# Design review: a helical minibinder against a PD(D/E)XK endonuclease domain

The target is a PD(D/E)XK endonuclease domain-containing protein, and the sequence used here may cover only one domain of it.

Target sequence: MLKDEKRKTGDCGEFLVLYDLTKKGFELFAPMNNGSLIDIVAIKNDTSFKIQVKASNKILNDKLVFDIRRSNNVYSENSFDVLALVDTVNNKVAYLKWEEMYSRSTIKMRTSDYNRNFHSPHTTVHYFDDHLEFPFRVNEPDILVAH

Starting binder, 87 residues: HLEYDEEYLRSSGSREEAFRKVVGNIDRNLEFVVNAMGIEDEEEREEFRETLLEMAKNMPKPQLFRFAKLYVKAAEELQELKERRRR

This is the structural model for those sequences.
Amino acid sequence: MLKDEKRKTGDCGEFLVLYDLTKKGFELFAPMNNGSLIDIVAIKNDTSFKIQVKASNKILNDKLVFDIRRSNNVYSENSFDVLALVDTVNNKVAYLKWEEMYSRSTIKMRTSDYNRNFHSPHTTVHYFDDHLEFPFRVNEPDILVAH
Amino acid sequence: HLEYDEEYLRSSGSREEAFRKVVGNIDRNLEFVVNAMGIEDEEEREEFRETLLEMAKNMPKPQLFRFAKLYVKAAEELQELKERRRR
């Protein structure tokens, strides 16, 4: 069984994601296995997503810092679908597509608008509040289709 | 403690009995949890409670027990973080 010497997420991080996704209309399931790389399976309208949760309260240079990988690269591009990043200071959750982030060991998210309009063309800047919505469309009945 | 006594919860014979015990656990700890979350408005507190019930509504028994424990542990962690920041 794979086991991190520290838990992969704090209990408050997992709880906050479960709460936020319930408000977004998802049905939520947890794996039975202790060593799973997936913390949550979220289902809505017959579409399922594998979710990994990382929580942080570590601020460095006005960014919230998330350590995604430990001392090795256990995760692959297909290990899960969504990375849920929890700001435990402000009780907010950001959602990123894992396929866009799997090569990173650390993710830093700006939590304020400081210098939002200033930006190097060679640097991708992530603002936490830009990612509060779930990053995949979930099929819902189109009410305008009804006759 | 008594609010998340796993042995008491696991003694349930049916999923319905386990759910009722978890709802009781939610309600007994609600004041502590909403304070840890910083929720002061009464309407928001009721909405929070309703969401917790929705979270638990269709959980199988093993997940209900895990949820009850997670609920209290998460609130304890949030309260500890708030106390450290006030220093």

The site centres on a target helix running from Gly10 to Lys23. Its first turns present Asp11, Cys12 and Glu14, and further along come Phe15, Leu16, Leu18, Tyr19 and Thr22. A strand beginning at target Glu27 and loops around target Thr9 and Val89 border it. The starting binder covers the site mainly with helices 3 and 4.

All structures here, and every shift in binding, are computed predictions that no measurement has checked. Each round alters the parent sequence, meaning the best binder so far, and is judged against it.

## The central helix and its borders

Round 1 puts asparagine in place of Leu70 and is predicted to diminish binding sharply. From binder helix 4, the leucine rests against target Asp11, Glu14 and Phe15, whereas the variant has no reliable bound position. A polar amide is probably a poor substitute for hydrocarbon beside the target's phenyl ring. Leu70 stays.

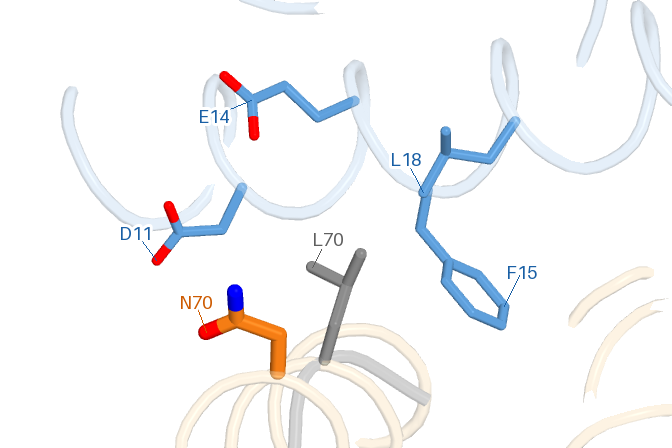
Asparagine (orange, new) in place of Leu70 (gray, old), with target Asp11, Glu14, Phe15 and Leu18 in blue. Dashes in these pictures mark polar contacts in a single prediction; some don't hold up in repeat predictions, and the text doesn't count them.

Round 2 combines glutamine in place of Met55, lysine in place of Arg66, phenylalanine in place of Leu70 and serine in place of Leu81. The set is far inferior by the score and is dropped. In the parent sequence, Met55 covers target Leu18, Tyr19 and Thr22, Arg66 forms a salt bridge with target Glu14, and Leu81 grazes the rim. The variant cannot be placed with confidence. Polarity at 55 or bulk at 70 could be responsible, but this round cannot separate them.

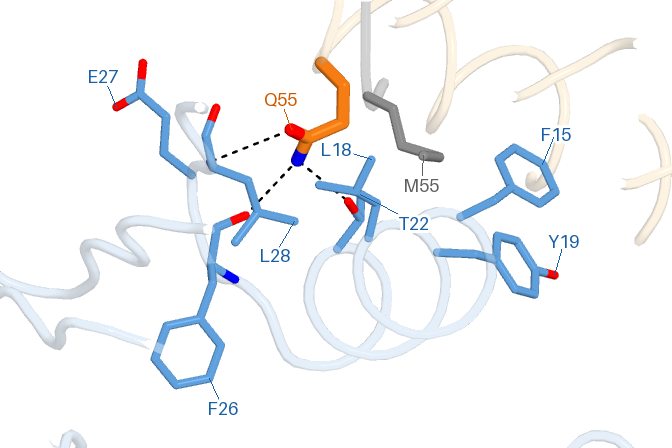
Glutamine in place of Met55, near target Leu18, Tyr19, Thr22 and Leu28.

In round 3, histidine in place of Arg85 leaves predicted binding about the same. Both side chains, late in helix 4, lean on target Val89, so this contact apparently does not require arginine. Elsewhere, binder Leu78 reaches target Leu16 while binder Glu77 stops packing against target Asp11. The parent sequence keeps its arginine.

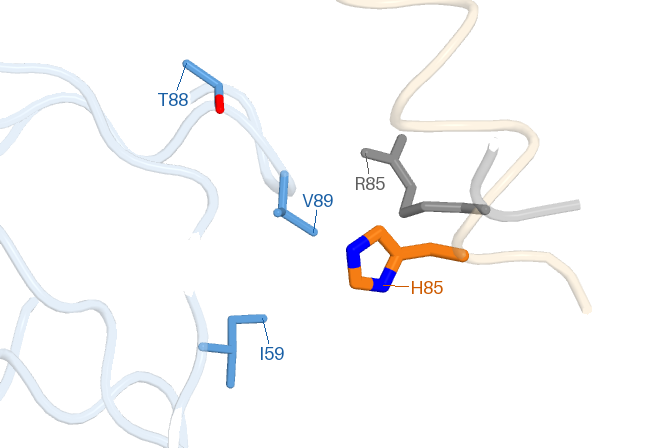
Histidine in place of Arg85, beside target Ile59, Thr88 and Val89.

Round 4 brings isoleucine in place of Thr51, glutamate in place of Met59, serine in place of Arg66 and tryptophan in place of Glu77. Together they are expected to hurt, and none is kept. The binder docks differently: position 51 leaves target Tyr19 and Thr22, Ser66 only brushes target Glu14, and loop position 59 still has no regular partner. Trp77 loses the hydrogen bonds that Glu77 makes to the backbone of target Asp11 and Cys12. A carboxylate suits the exposed amide groups at the start of a helix, so its removal may contribute.

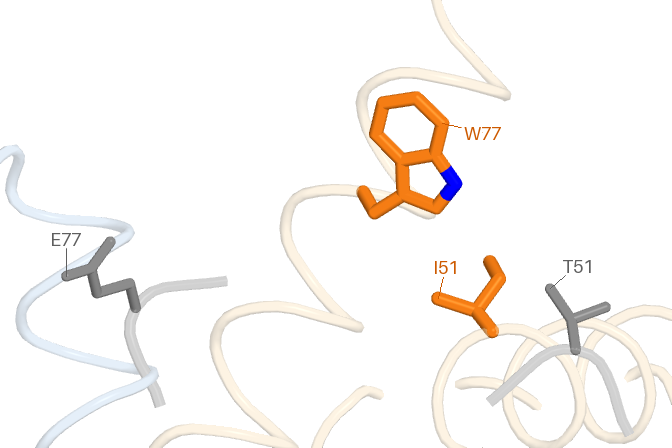
Tryptophan in place of Glu77 and isoleucine in place of Thr51, with the old binder overlaid on the new pose and no target residue near enough to draw.

Round 5, glutamine in place of Leu52, is predicted to boost binding. This helix 3 position touches target Phe15 with either side chain. Farther away, binder Arg84 gains a salt bridge to target Glu5, and binder Lys73 loses contact with target Asp11. The local contacts do not explain the gain. The Gln52 variant becomes the parent sequence.

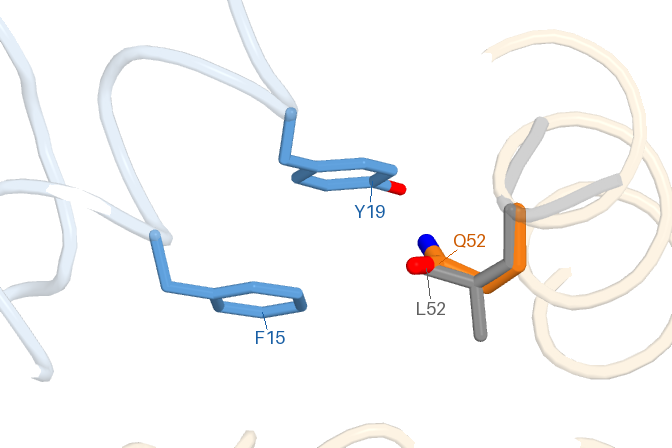
Glutamine in place of Leu52, next to target Phe15 and Tyr19.

## Around target Phe15 and Tyr19, and out to the rim

Round 6 tries arginine in place of Ala36, tyrosine in place of Glu54, tyrosine in place of Phe67 and methionine in place of Leu81. The combination is expected to hurt badly and is set aside. Binder Ala36 and Phe67 only skim target Asn91 and Phe15, respectively, while Glu54 meets target Thr22 and Leu81 meets target Thr9. No dependable complex emerges. Larger side chains may crowd these margins, though no single change can be blamed.

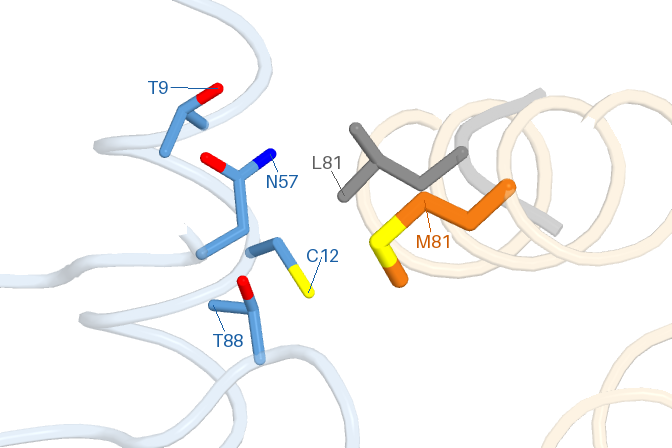
Methionine in place of Leu81, among target Thr9, Cys12, Asn57 and Thr88.

With valine in place of Met37, arginine in place of Glu54, leucine in place of Ala74 and alanine in place of Leu81, round 7 is far inferior by the score. Met37, on binder helix 2, reaches target Phe15, Leu16 and Tyr19, and its backbone hydrogen-bonds to target Asn91. Binder Ala74 sits against target Cys12 and Phe15. Lost reach at 37 and added bulk at 74 are plausible causes, but the variant's placement is uncertain and the other changes may matter too. The parent sequence stands.

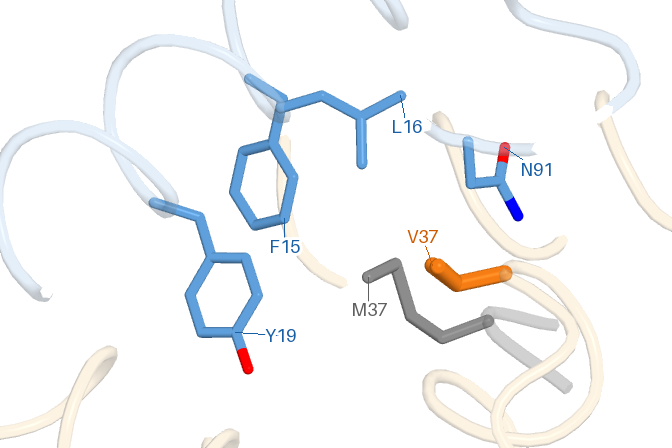
Valine in place of Met37, with target Phe15, Leu16, Tyr19 and Asn91.

Round 8 tests phenylalanine in place of Leu70 alone, and it is predicted to diminish binding greatly. The leucine's fit against target Asp11, Glu14 and Phe15 gives way to an unresolved binding mode. Hydrophobicity seems insufficient here, perhaps because a rigid ring is too large. The change is discarded, and it could by itself account for round 2.

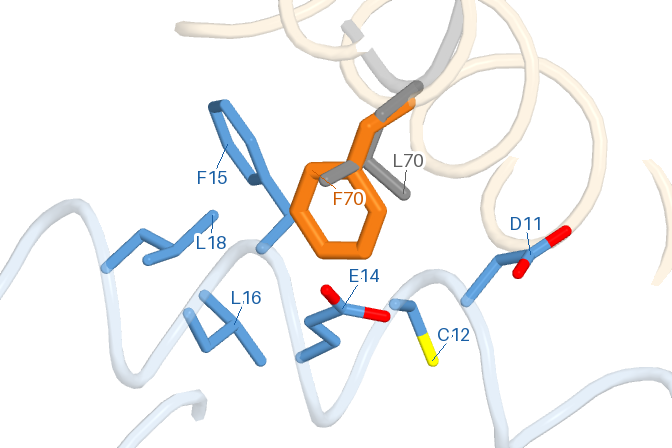
Phenylalanine in place of Leu70, overlaid on the earlier design's pose near target Asp11, Glu14, Phe15 and Leu18.

Isoleucine in place of Phe48, in round 9, is expected to hurt severely. The parent's ring on helix 3 lies against target Phe15 and Tyr19, forming an aromatic cluster, and without it the prediction settles on no clear arrangement. A shorter, branched side chain probably cannot span both target rings. Phe48 is retained.

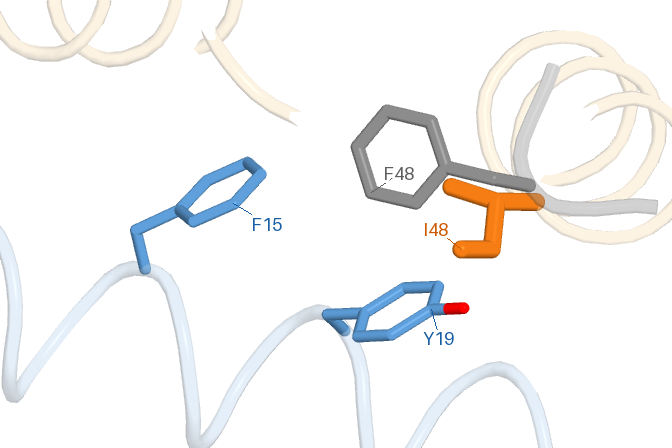
Isoleucine in place of Phe48, overlaid on the earlier design's pose beside target Phe15 and Tyr19.

Round 10 introduces leucine in place of Met55, glutamate in place of Asn58, alanine in place of Tyr71 and glutamate in place of Arg85. By the score it is far inferior, and it is not carried forward. There is no trustworthy bound structure to inspect. Ala71 removes a ring that contacts target Phe15, and Glu58 puts negative charge in a binder loop near target Glu27. Either might be costly, as might the changes facing target Leu18 and Val89.

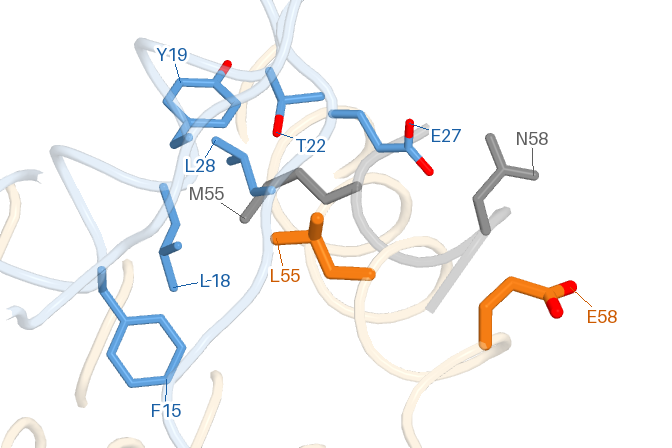
Leucine in place of Met55 and glutamate in place of Asn58, near target Leu18, Tyr19, Thr22 and Glu27.

## Binder helix 4 and the start of the target helix

Round 11 sets phenylalanine in place of Leu81 and is predicted to diminish binding. The leucine touches target Thr9, whereas the ring meets target Glu5 and Thr88, and binder Glu80 no longer packs against target Lys8. The new contacts appear not to repay what is lost along the loop leading into the target helix. Leu81 remains.

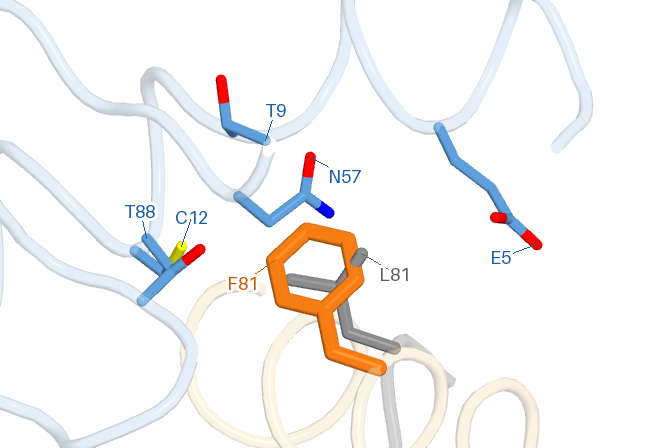
Phenylalanine in place of Leu81, with target Glu5, Thr9, Cys12 and Thr88.

In round 12, tryptophan in place of Leu70 is expected to hurt greatly. Where leucine nestles among target Asp11, Glu14 and Phe15, the indole yields no credible docking. One polar and two aromatic replacements now fare poorly, which suggests a space matched to a medium aliphatic side chain. The parent sequence is unchanged.

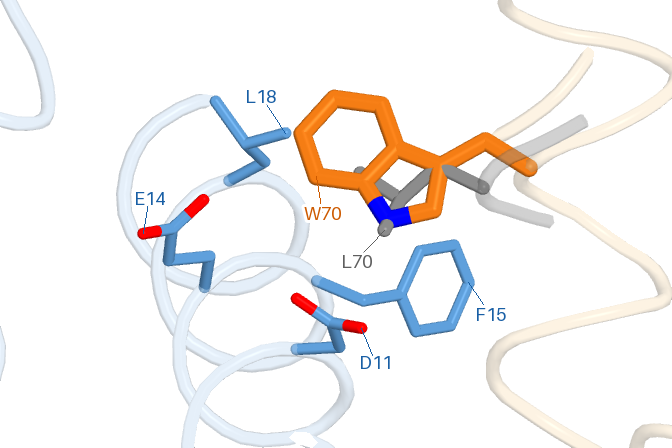
Tryptophan in place of Leu70, beside target Asp11, Glu14, Phe15 and Leu18.

Round 13 joins valine in place of Phe48, isoleucine in place of Pro60, tyrosine in place of Glu77 and phenylalanine in place of Arg85. It is predicted to diminish binding steeply and is dropped. In the parent sequence, Glu77 contacts target Lys8 and Thr9 besides making its backbone hydrogen bonds, while Pro60 has no lasting contact. The variant's position on the target is undetermined. Losing the ring at 48 echoes round 9, but the individual effects are unknown.

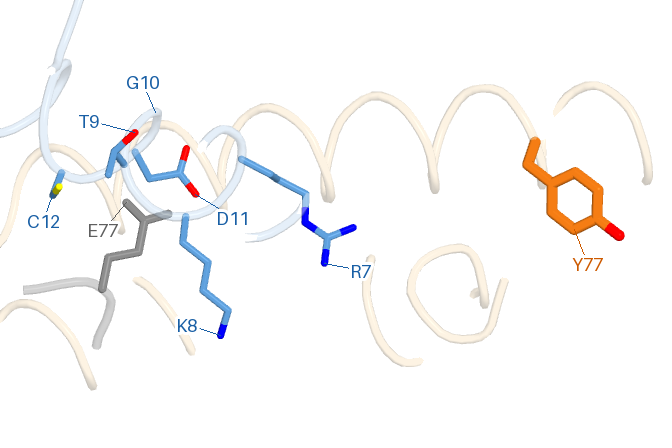
Tyrosine in place of Glu77, overlaid on the earlier design's pose along target Arg7 to Cys12.

Round 14 has glutamate in place of Gln52, threonine in place of Ala74, alanine in place of Glu77 and glutamine in place of Glu80. The result is far inferior by the score. The binder shifts, so that Glu52 hydrogen-bonds to target Tyr19 and pairs with target Lys23, and Thr74 hydrogen-bonds to the backbone of target Phe15. However, Ala77 keeps only a packing contact with target Cys12, the salt bridge from position 80 to target Lys8 disappears, and binder Phe48 leaves target Phe15. The new polar bonds seemingly cannot compensate, and none of the changes is adopted.

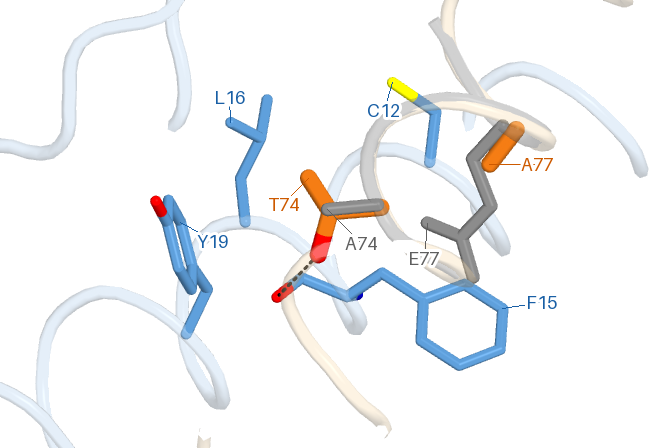
Alanine in place of Glu77 and threonine in place of Ala74, with the old binder overlaid on the new pose near target Cys12, Phe15, Leu16 and Tyr19.

Arginine in place of Tyr71, the change in round 15, is expected to hurt. Both residues contact target Phe15, so the contacts alone do not account for the loss. A flexible, charged chain may simply cover that ring less well than another aromatic does. Tyr71 stays.

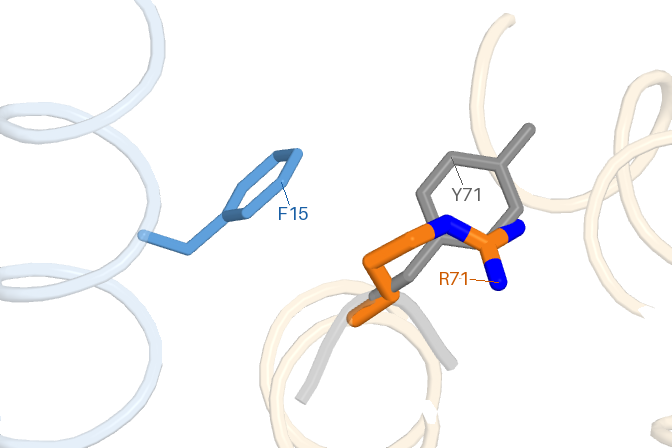
Arginine in place of Tyr71, next to target Phe15.

Round 16 uses asparagine in place of Ala74 and is predicted to diminish binding strongly. The alanine's methyl group tucks against target Cys12 and Phe15, and the variant finds no convincing fit. The helices probably approach too closely here for more bulk, a reading consistent with the leucine and threonine tried in combinations. Ala74 is kept.

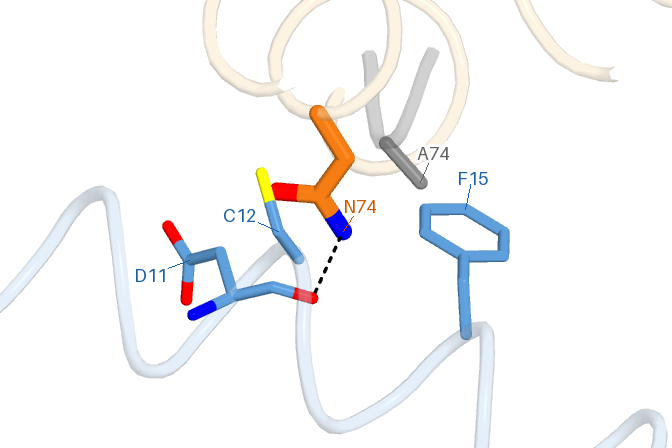
Asparagine in place of Ala74, facing target Asp11, Cys12 and Phe15.

## The flanks at target Leu16 and Leu18

In round 17, phenylalanine in place of Leu78 is superior by the score. The leucine on helix 4 touches only target Cys12, while the ring also reaches target Phe15 and Leu16, probably filling spare hydrophobic space. Binder Arg66 gains contact with target Ala30, and binder Lys73 regains target Asp11. In exchange, binder Met37 withdraws from target Leu16 and Tyr19, and binder Glu80 stops packing against target Lys8. Phe78 joins Gln52 in the parent sequence.

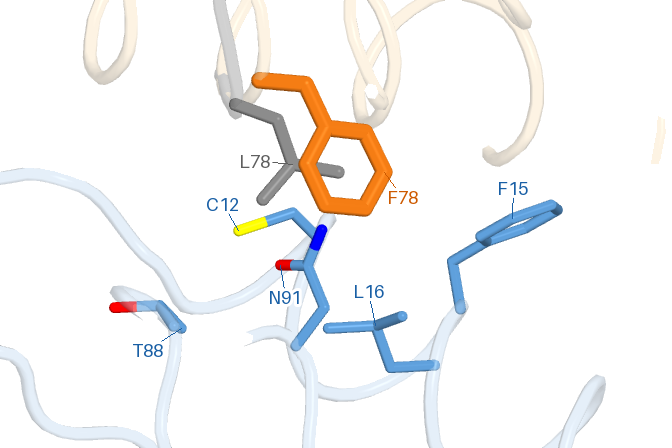
Phenylalanine in place of Leu78, among target Cys12, Phe15, Leu16, Thr88 and Asn91.

Round 18 combines leucine in place of Gln52, leucine in place of Met55, isoleucine in place of Ala56 and glutamate in place of Arg84. The set is expected to help and is carried forward. Leu55 keeps target Leu18 and Thr22 and trades target Tyr19 for Leu28 on the strand. Leu52 still meets target Phe15, and neither Ile56 nor Glu84 contacts the target consistently. Binder Gln63 gains target Phe29, while binder Arg66 loses its salt bridge to target Glu14. Closer packing toward the strand may explain the gain, but no change earns individual credit, including the reversal of round 5.

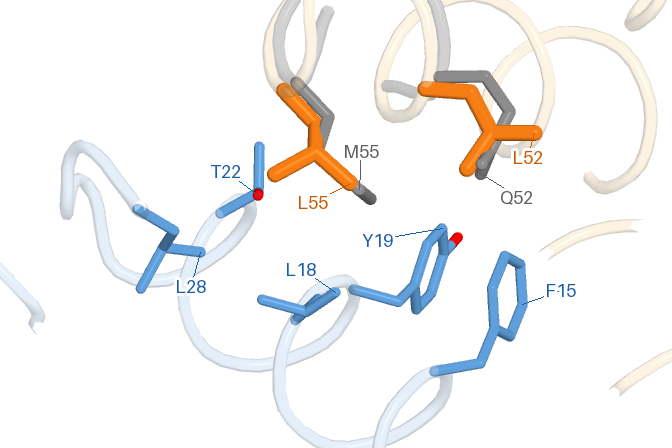
Leucine in place of both Met55 and Gln52, near target Phe15, Leu18, Tyr19, Thr22 and Leu28.

## The interface as a whole

The best design in the series comes from round 18: HLEYDEEYLRSSGSREEAFRKVVGNIDRNLEFVVNAMGIEDEEEREEFRETLLELIKNMPKPQLFRFAKLYVKAAEEFQELKEERRR

It differs from the start by Leu55, Ile56 and Phe78. It is far superior to the start by the score, and its interface is predicted with confidence.

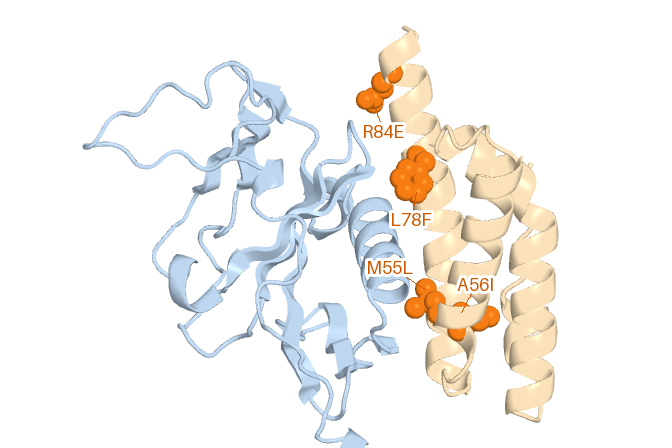
The whole final complex, with the target pale blue, the binder pale orange and side chains that differ from the start as orange spheres.

The predictions favor a binder that surrounds target Phe15 with well-fitted, largely nonpolar side chains. Single changes support aromatic rings at binder positions 48, 71 and 78, leucine at 70 and a small alanine at 74. Binder Met37, Leu52 and Phe67 complete the enclosure, although glutamine also serves at 52 and is preferred in the one direct comparison.

At the start of the target helix, the favored designs keep binder Glu77, which in the final model hydrogen-bonds to the backbone of target Gly10, Asp11 and Cys12 despite the nearby negative charge. Toward the target strand, the best design uses a hydrophobic residue at binder position 55 and a hydrogen bond from binder Gln63 to the backbone of target Ala30. These preferences are less certain, since 55 and 77 change only in combinations and 63 is never varied. At the rim, leucine is favored over phenylalanine at binder position 81, while 85 accepts arginine or histidine.

The predictions argue against asparagine or aromatic bulk at binder position 70, larger residues at 74, smaller branched residues at 48 and arginine at 71. They also disfavor gaining polar bonds at the price of shifting the binder away from its packing around target Phe15 and its hold on the start of that helix.